# Side-chain swaps in an antibody Fv against a Bacillus group-specific protein

The target was a group-specific protein from Bacillus.

Target sequence (residues written without a prefix): MRTYIVKSLFIEGLGEEINYDQAYFKINREKNCKWTIDVEYPGPKDYFIMAAYYDKEVEVTFSTIYATGIKGIAEVKKVQANSNYVQLSGIELL

Starting Fv (heavy chain H: and light chain L:, each numbered sequentially): VH: QVQLVQSGAEVKKPGASVKVSCKASGYISTLDLIHWVRQAPGQGLEWMGWINIYAGNTNYAQKVQGRVTMTADTSTSTAYMDLRSLRSDDTAVYYCARSDFGDPLDVWGQGTTVTVSS VL: DIVMTQTPLSLSVTPGQPASISCKSSQSLVDRDGNNLLYWYLQKPGQPPQLLIYEVSNRDSGVPDRFSGSGSGTDFTLKISRVEAEDVGIYYCMQSLDISVTFGQGTKVEIK

A model of the two together, with the target as the first chain:
């Protein structure tokens, strides 16, 4: 398991830049390269509440220290009921 | 499964430029970095920088910052290292090597000898 | 930049005897997840470097079990339990914690 700081994060079709306190790209080098983006205090809040309720699939564009503009498909998931914390559960890296 | 094949040896004069190619065969992902590492005769390994072939972003070693440009051609899976204003102490074997998102340099090219002499 | 210091810079070993190489980093190589991002390479004469050990102690595929790595934080060791003729070459430690990779100076291993 490796964790990288997300330096920028965009969701296709949102129409505005998302706000967040911190975001982390986590990847497992094992088979299938399972990955997530864990986002703390994401905004717009109403968008993420609705997206997580429906397990919405989104196209994300994000950056780390090793790559600018990484694209992927992920599901928006609520991890904890009382947390301002969402997980983008990776389906595919483009 | 991935293989890296580099361009042939070069002889240059001081002040010239050299461009070395590194063609990757096999699968290359958006997480892969191509590093350039050089080795002067009888000396150790010196890291020069990396490029992400798909994203195009680079990171250069401070010692060569300003003299090096790393580029890539995604259609041919080929990385390039262009070193300018050559000096005699740039004489070295230049290697390309792959890492998976900052993991170890697990696949290396055969090396390209660059000789800088008057 | 993270400085990697190897000792000794040269080793002359009787065949079948053990060898030990030290690598020290100028700062901790522990990442956010608790991984130690320290790697060992062997460069045999006339060849490019090849990966031996990743993340301190994990042997790469096909590397004999006479090679072992240990350490954490800033102090790391590569051991060869019984040196063979095919082990001749230059050994390098490398860190990848920073986006700027650095190598140790190298340790030349010879058979005497």
């Amino acid at each position: 398991m490796r964790t990288y700081i997300v330096k920028s994060l965009f969701i296709e079709g949102l129409g505005e830049e998302i706000n967040y306190d911190q975001a982390y790209f986590k990847i497992n080098r094992e088979k299938n390269c399972k990955w997530t983006i864990d986002v703390e205090y994401p905004g717009p809040k109403d968008y993420f509440i609705m997206a997580a309720y429906y397990d919405k699939e989104v196209e994300v564009t994000f950056s780390t220290i090793y790559a600018t503009g990484i694209k992927g498909i992920a599901e928006v998931k609520k991890v904890q009921a009382n947390s301002n914390y969402v997980q983008l559960s990776g389906i595919e890296l483009l | 499964q991935v293989q890296l094949v580099q361009s042939g040896a070069e002889v240059k004069k001081p002040g010239a430029s050299v461009k070395v190619s590194c063609k990757a065969s096999g699968y290359i992902s958006t997480l892969d970095l191509i590093h350039w590492v050089r080795q002067a005769p009888g000396q150790g390994l010196e890291w020069m920088g990396w490029i992400n072939i798909y994203a195009g972003n680079t990171n250069y070693a401070q010692k060569v910052q300003g003299r090096v440009t790393m580029t890539a051609d995604t259609s041919t899976s080929t990385a390039y290292m262009d070193l300018r204003s050559l000096r005699s102490d740039d004489t070295a074997v230049y290697y390309c090597a792959r890492s998976d998102f900052g993991d170890p340099l697990d696949v290396w090219g055969q090396g390209t000898t660059v000789t800088v002499s008057s | 930049d993270i400085v990697m210091t190897q000792t000794p810079l040269s080793l002359s070993v009787t065949p079948g005897q053990p060898a030990s190489i030290s690598c020290k980093s100028s700062q901790s190589l522990v990442d956010r997840d608790g991984n130690n991002l320290l790697y060992w390479y062997l460069q045999k004469p006339g060849q490019p470097p090849q990966l031996l050990i990743y993340e301190v102690s994990n042997r790469d595929s096909g590397v004999p079990d006479r090679f072992s790595g240990s350490g954490s934080g800033t102090d790391f060791t590569l051991k060869i339990s019984r040196v063979e003729a095919e082990d001749v070459g230059i050994y390098y430690c490398m860190q990848s914690l920073d986006i700027s990779v650095t190598f140790g100076q190298g340790t030349k291993v010879e058979i005497k």

All structures and effects on binding described here were computed, and none was measured.

## 1. H:L31V + H:F101E

This pair of swaps came out far behind the starting Fv in the prediction. H:L31, in CDR-H1, had rested against target L93. H:F101, in CDR-H3, had nestled among target Y4, F25, T64, Y66, A67 and I70, with its backbone hydrogen-bonded to Y4. The variant could not be placed reliably on the target. Putting a carboxylate in such an aromatic, largely nonpolar pocket was probably costly, although the shorter valine may have contributed. The starting Fv remained the working design.

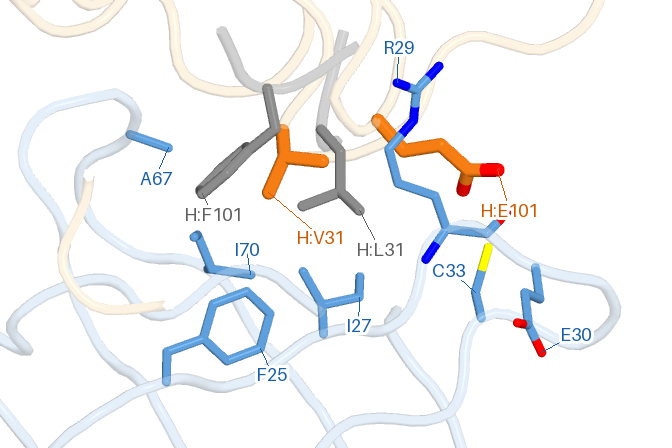
H:F101E + H:L31V laid onto the earlier pose, with old side chains gray, new ones orange, and target residues including F25, I27, A67 and I70 blue. Each close-up shows one of several predicted models, with close polar atoms joined by dashes; the text counts only contacts that most of the models share.

## 2. L:D33S + L:I99L

Predicted affinity decreased sharply with L:D33S + L:I99L, and neither swap was kept. L:D33, in CDR-L1, had lain against target R2 and T3, hydrogen-bonding to the side chain and backbone of T3. L:I99, in CDR-L3, had touched I65 and Y66. No dependable complex emerged. Serine may have been too short to reach T3, or leucine's different branching may have fitted poorly.

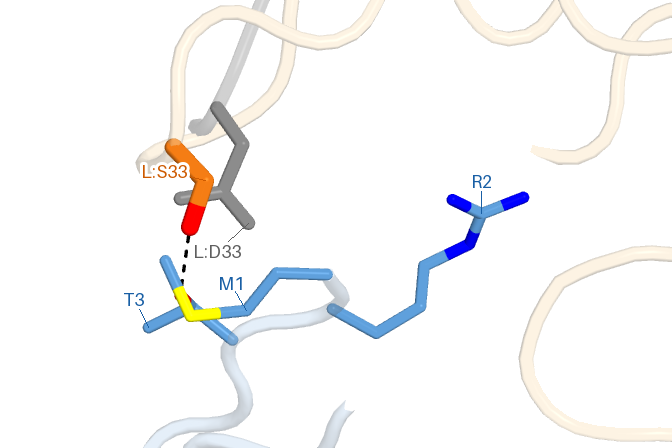
L:D33S beside target M1, R2 and T3.

## 3. H:N52L

The single CDR-H2 swap H:N52L made the Fv far less likely to bind, by the model, and was dropped. The asparagine had only grazed target Y66 and A67, and the leucine variant had no trustworthy pose, so the contacts did not explain so large a loss. Possibly the target's loop backbone needed a small polar neighbour here.

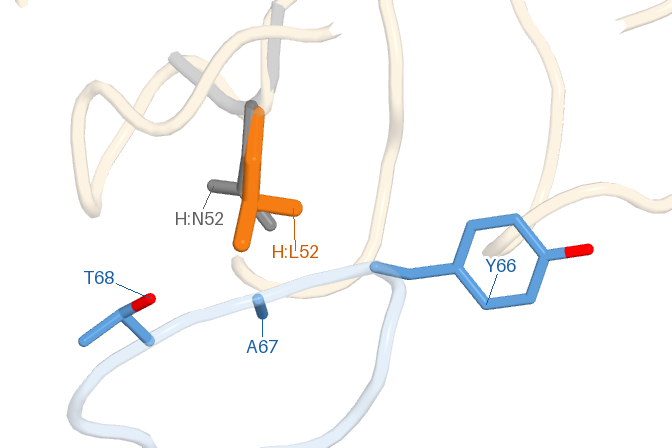
H:N52L laid onto the earlier pose, near target Y66, A67 and T68.

## 4. H:D103Q + L:D33Q

With H:D103Q + L:D33Q, the modelled interaction got much weaker. H:D103, in CDR-H3, had formed salt bridges with target R2 and R29, while L:D33 had engaged R2 and T3. Glutamine can still hydrogen-bond, but it is longer and neutral. Losing negative charge beside the arginines was a plausible cause, though the variant's placement was too uncertain to show this. Both aspartates stayed.

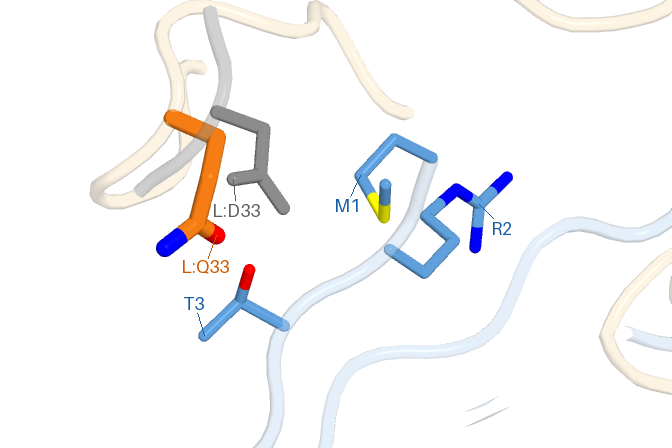
L:D33Q laid onto the earlier pose, with target M1, R2 and T3.

## 5. L:R32P

Predicted affinity was essentially unchanged by L:R32P in CDR-L1. The arginine had leaned on target T3 and I5, whereas proline found no consistent partner. Target R2 also lost its packing with L:D33 and its salt bridge with L:E55. These contacts apparently added little, or their loss was offset, perhaps by a stiffer loop. The working design kept its arginine.

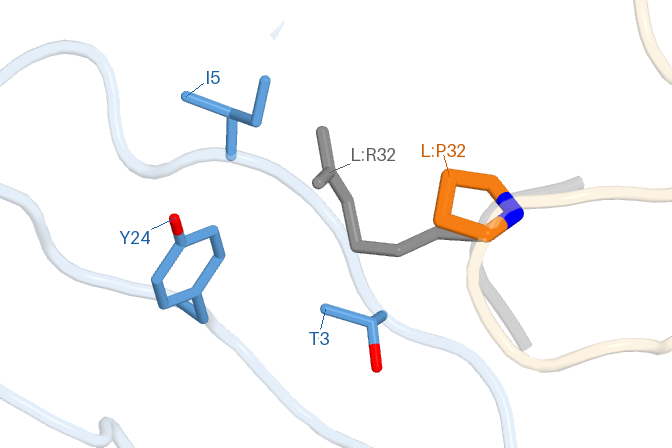
L:R32P with target T3, I5 and Y24.

## 6. H:N57F

H:N57F, in CDR-H2, was expected to hurt binding severely and was set aside. The asparagine had hydrogen-bonded to the backbone of target Y66 and sat against A67. With phenylalanine, the model settled on no convincing arrangement. A phenyl ring cannot replace that hydrogen bond, and it may also have been too bulky so close to the target's main chain.

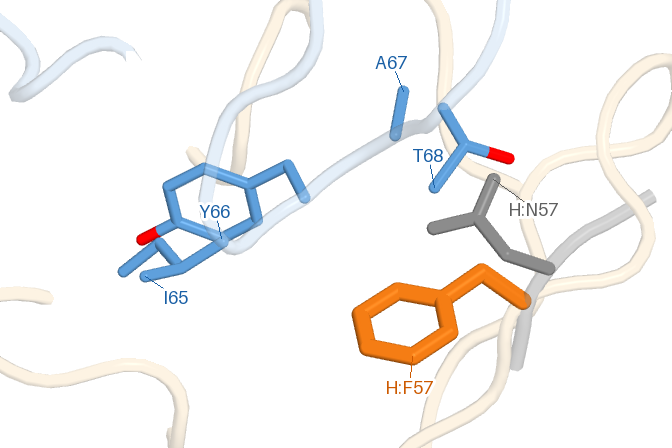
H:N57F next to target I65, Y66, A67 and T68.

## 7. H:N57E + H:G102V

The design carrying H:N57E + H:G102V came out behind in the prediction and was not adopted. H:E57 gave up the bond to the target Y66 backbone, but touched A67 and T68 and hydrogen-bonded to the backbone and side chain of T68. In CDR-H3, where glycine had only brushed Y66, H:V102 met I27 and R29 and bonded through its backbone to R2 and R29.

L:Y54 also gained contact with R29, but R2 lost its salt bridge to H:D103 and its packing with L:D33. The disturbance around R2 may have outweighed the added contacts.

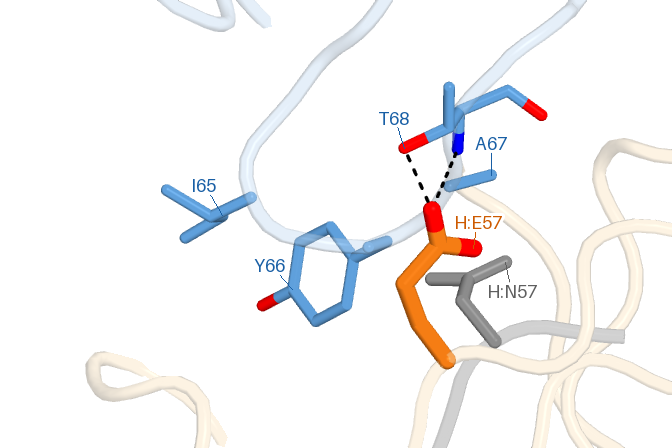
H:N57E alongside target I65, Y66, A67 and T68.

## 8. H:D103W + L:N35W

Predicted affinity decreased with H:D103W + L:N35W, leaving the working design as it was. H:W103 lay against target R29, but the salt bridges to R2 and R29 were gone. L:W35, in CDR-L1, preserved the hydrogen bond to the M1 backbone. Packing shifted elsewhere: H:F101 left Y66 and I70 and picked up I27, H:L31 reached I70, and H:N57 parted from A67. Bulk seemed a poor substitute for charge at H:103, although neither swap was tested alone.

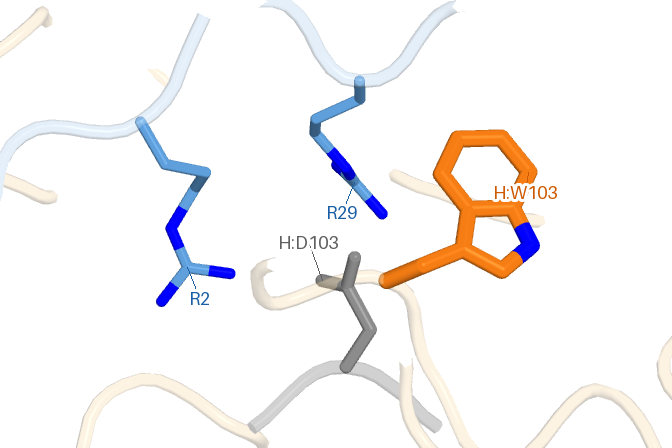
H:D103W with target R2 and R29.

## 9. H:N57K + H:D100E

By the model, H:N57K + H:D100E left the Fv much less likely to bind, and both were discarded. H:N57 had bonded to the target Y66 backbone, while H:D100, in CDR-H3, had scarcely reached R29. There was no reliable pose from which to read new contacts. A long, positive lysine may have been ill suited to a short-range backbone contact, but an effect of the glutamate could not be excluded.

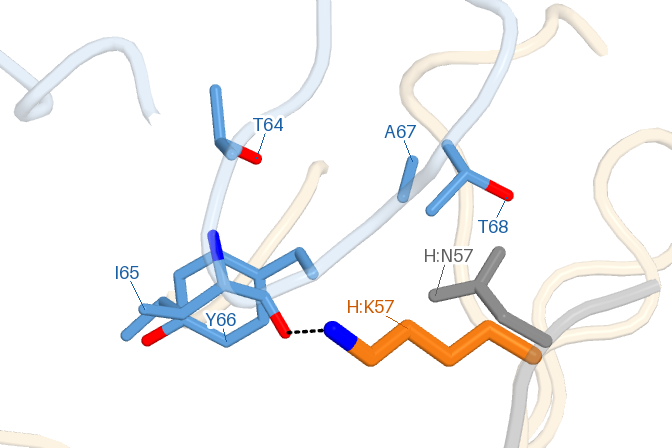
H:N57K near target T64, I65, Y66, A67 and T68.

## 10. H:F101W + L:D98T

The modelled interaction got stronger with H:F101W + L:D98T, and both entered the working design. Tryptophan retained the phenylalanine's neighbours, target Y4, F25, T64, Y66, A67 and I70, along with the backbone bond to Y4. Position L:98, in CDR-L3, only skimmed Y66 before and after.

In CDR-H2, H:N52 took over the bond to the Y66 backbone from H:N57, which gained one to T68. The larger indole plausibly filled the pocket better, but this rearrangement or the removal of charge at L:98 could also have mattered.

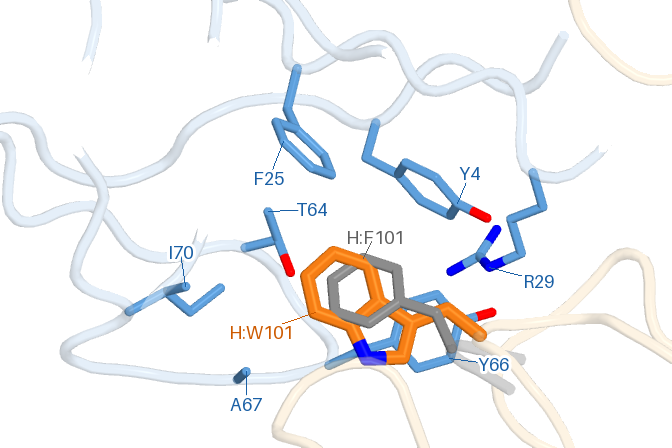
H:F101W among target Y4, F25, R29, T64, Y66, A67 and I70.

## 11. H:N52E

H:N52E fell far behind the new working design in the prediction and was not kept. It removed the asparagine that now bonded to the target Y66 backbone, and no credible complex resulted. An amide can both donate and accept hydrogen bonds, whereas a carboxylate only accepts them. That difference, with glutamate's extra length and charge, probably made it a poor match.

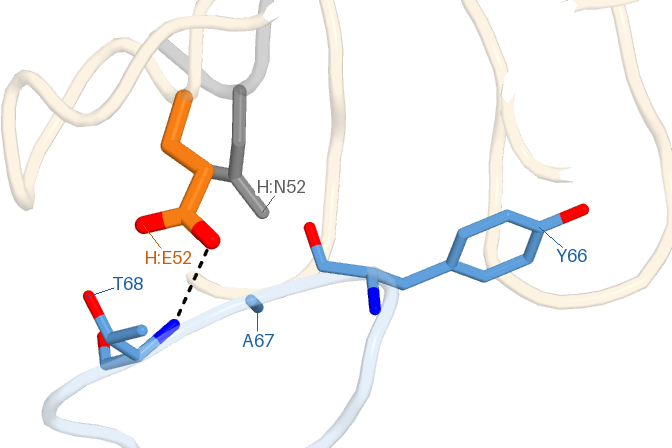
H:N52E beside target Y66, A67 and T68.

## 12. H:N57D + H:D100Y

Predicted affinity increased with H:N57D + H:D100Y, and the pair was carried forward. Aspartate, nearly the same shape as asparagine, kept the packing against target Y66, A67 and T68 and the hydrogen bonds to the T68 backbone and side chain. H:D100 had by now been touching R29 and forming a salt bridge with it; tyrosine kept only the packing.

The contacts alone did not account for the gain. A charged acceptor may have bonded more firmly to T68, or the aromatic ring may have offered the arginine a better surface.

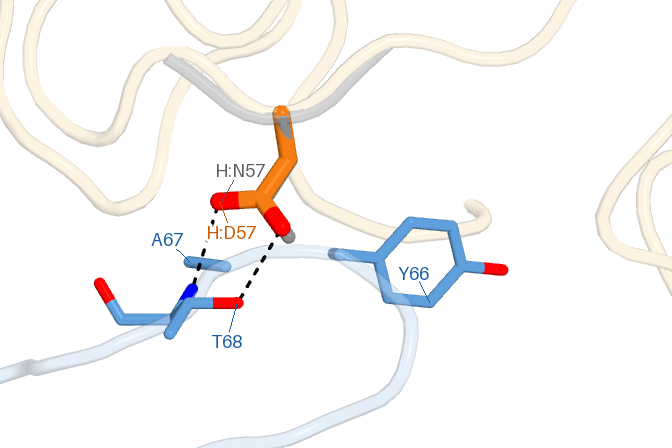
H:N57D with target Y66, A67 and T68.

## 13. H:W50V + H:N52Y

The CDR-H2 swaps H:W50V + H:N52Y were expected to hurt greatly, and neither was retained. Both original residues had engaged target Y66, H:W50 by packing and H:N52 by a hydrogen bond to its backbone. The model could not position the variant with confidence. Valine presumably withdrew a broad supporting surface, while tyrosine may have crowded the loop.

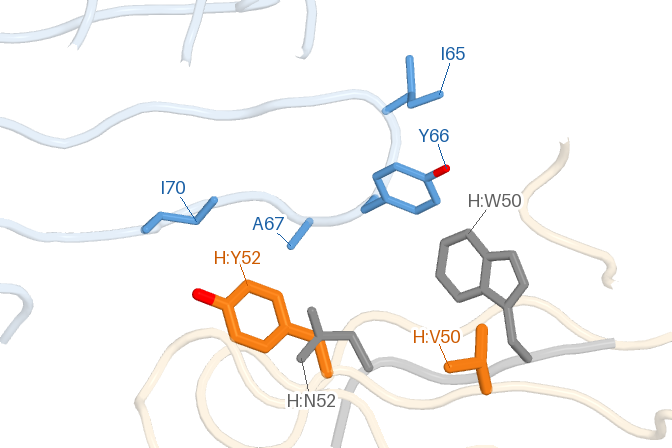
H:W50V + H:N52Y near target I65, Y66, A67 and I70.

## 14. H:N52P

With H:N52P, the modelled interaction got far weaker, so the asparagine stayed. Proline made only glancing contact with target Y66 and A67 and offered no bond to the Y66 backbone. H:A55 and H:D57 both lost touch with A67, as did H:L31 with I27. These wider losses suggested that the rigid ring had altered how CDR-H2 sat, besides removing a polar group.

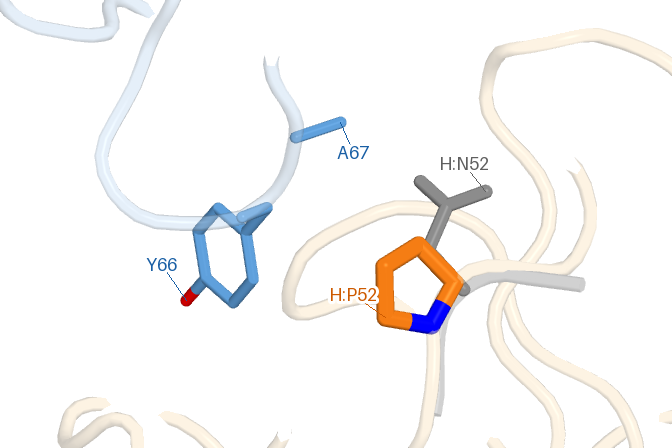
H:N52P next to target Y66 and A67.

## 15. H:D57S

H:D57S made the Fv less likely to bind, by the model, and was left out. Serine held on to the hydrogen bond with the target T68 backbone, but lost the bond to its side chain and the packing against Y66, A67 and T68. A small, neutral hydroxyl seemed able to do only part of the carboxylate's job.

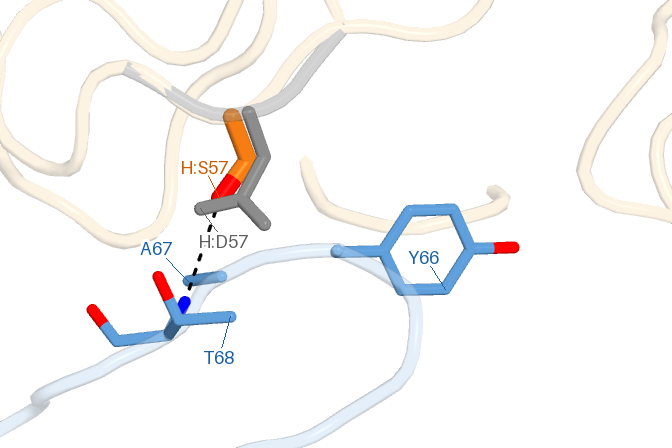
H:D57S beside target Y66, A67 and T68.

## 16. H:D57T

The H:D57T design came out behind in the prediction. Threonine bonded to the target T68 backbone and, unlike serine, still rested against Y66. It nevertheless lacked aspartate's packing with A67 and T68 and its bond to the T68 hydroxyl. The extra methyl group apparently could not make up for the missing carboxylate, and H:D57 remained.

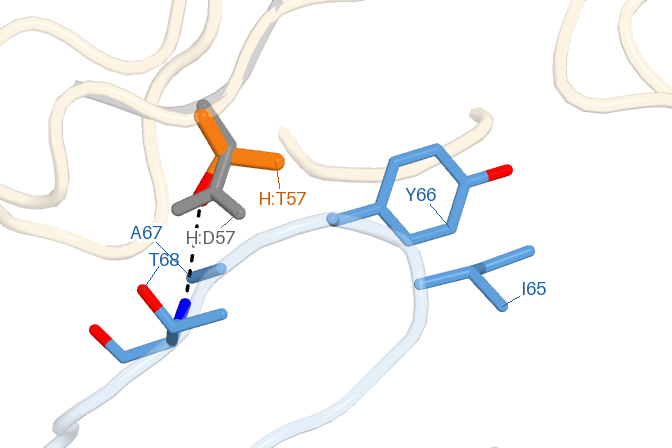
H:D57T with target I65, Y66, A67 and T68.

## 17. H:L33Y

Predicted affinity decreased steeply with H:L33Y in CDR-H1, and the swap was rejected. The leucine had packed against target Y66, as had H:W50, H:W101 and L:I99. A larger, rigid ring may have found no room in that cluster, although no reliable pose was available to confirm a clash.

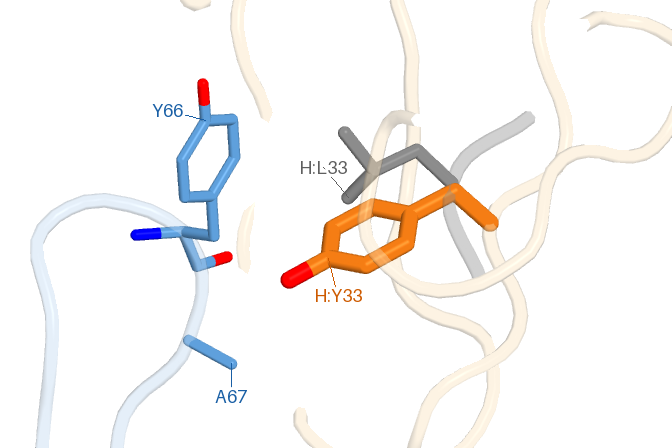
H:L33Y near target Y66 and A67.

## 18. H:G102D

H:G102D, in CDR-H3, was expected to help and joined the working design. Glycine had hardly touched target R2 and Y66. Aspartate lay against R2 and Y4, forming a salt bridge with the arginine and a hydrogen bond with the tyrosine. In exchange, H:W101 lost its backbone bond to Y4 and its contact with A67, and H:L31 lost contact with I27. The added charge pair probably outweighed those losses. Unlike the earlier design containing H:V102, this one preserved the salt bridge from H:D103 to R2.

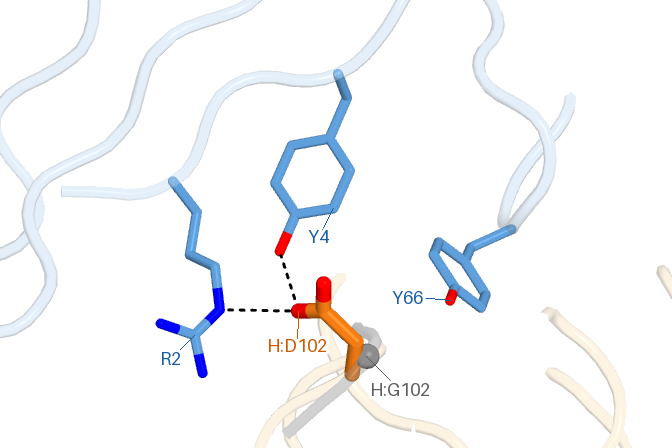
H:G102D with target R2, Y4 and Y66.

## The final design

The best design combined H:N57D + H:D100Y + H:F101W + H:G102D + L:D98T. It came out far ahead of the starting Fv in the prediction, and its interface was modelled with confidence.

Final Fv: VH: QVQLVQSGAEVKKPGASVKVSCKASGYISTLDLIHWVRQAPGQGLEWMGWINIYAGDTNYAQKVQGRVTMTADTSTSTAYMDLRSLRSDDTAVYYCARSYWDDPLDVWGQGTTVTVSS VL: DIVMTQTPLSLSVTPGQPASISCKSSQSLVDRDGNNLLYWYLQKPGQPPQLLIYEVSNRDSGVPDRFSGSGSGTDFTLKISRVEAEDVGIYYCMQSLTISVTFGQGTKVEIK

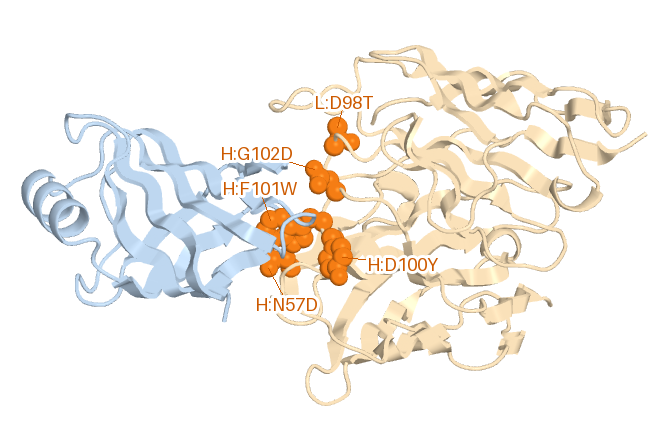
The final complex, with the target pale blue, the binder pale orange, and side chains that differ from the start as orange spheres.

## What this target wants from a binder

The predictions favored a large aromatic residue at H:101, in the pocket lined by target Y4, F25, T64, Y66 and I70. The best design had tryptophan there, though it arrived together with L:D98T. Target Y66 was further enclosed by the hydrophobic H:L33, H:W50 and L:I99, and designs that altered any of these fared much worse in the model, with only H:L33Y tested alone.

Along target Y66 to T68, the preference was for compact hydrogen-bonding side chains. Every design that replaced H:N52 fell far behind in the prediction. At H:57, aspartate was favored over serine and threonine, while phenylalanine was strongly disfavored, and the longer glutamate and lysine appeared only in losing pairs.

Around target R2, T3 and R29, the predictions favored short acidic residues: aspartate at H:102 and, on evidence from paired swaps, at H:103 and L:33. Not every salt bridge appeared necessary, since those of H:D100 and L:E55 were each lost without a net predicted penalty. The changes to avoid, by the model, were those that put charge in the aromatic pocket, added bulk beside the Y66 loop, or removed the carboxylate shared by R2 and R29.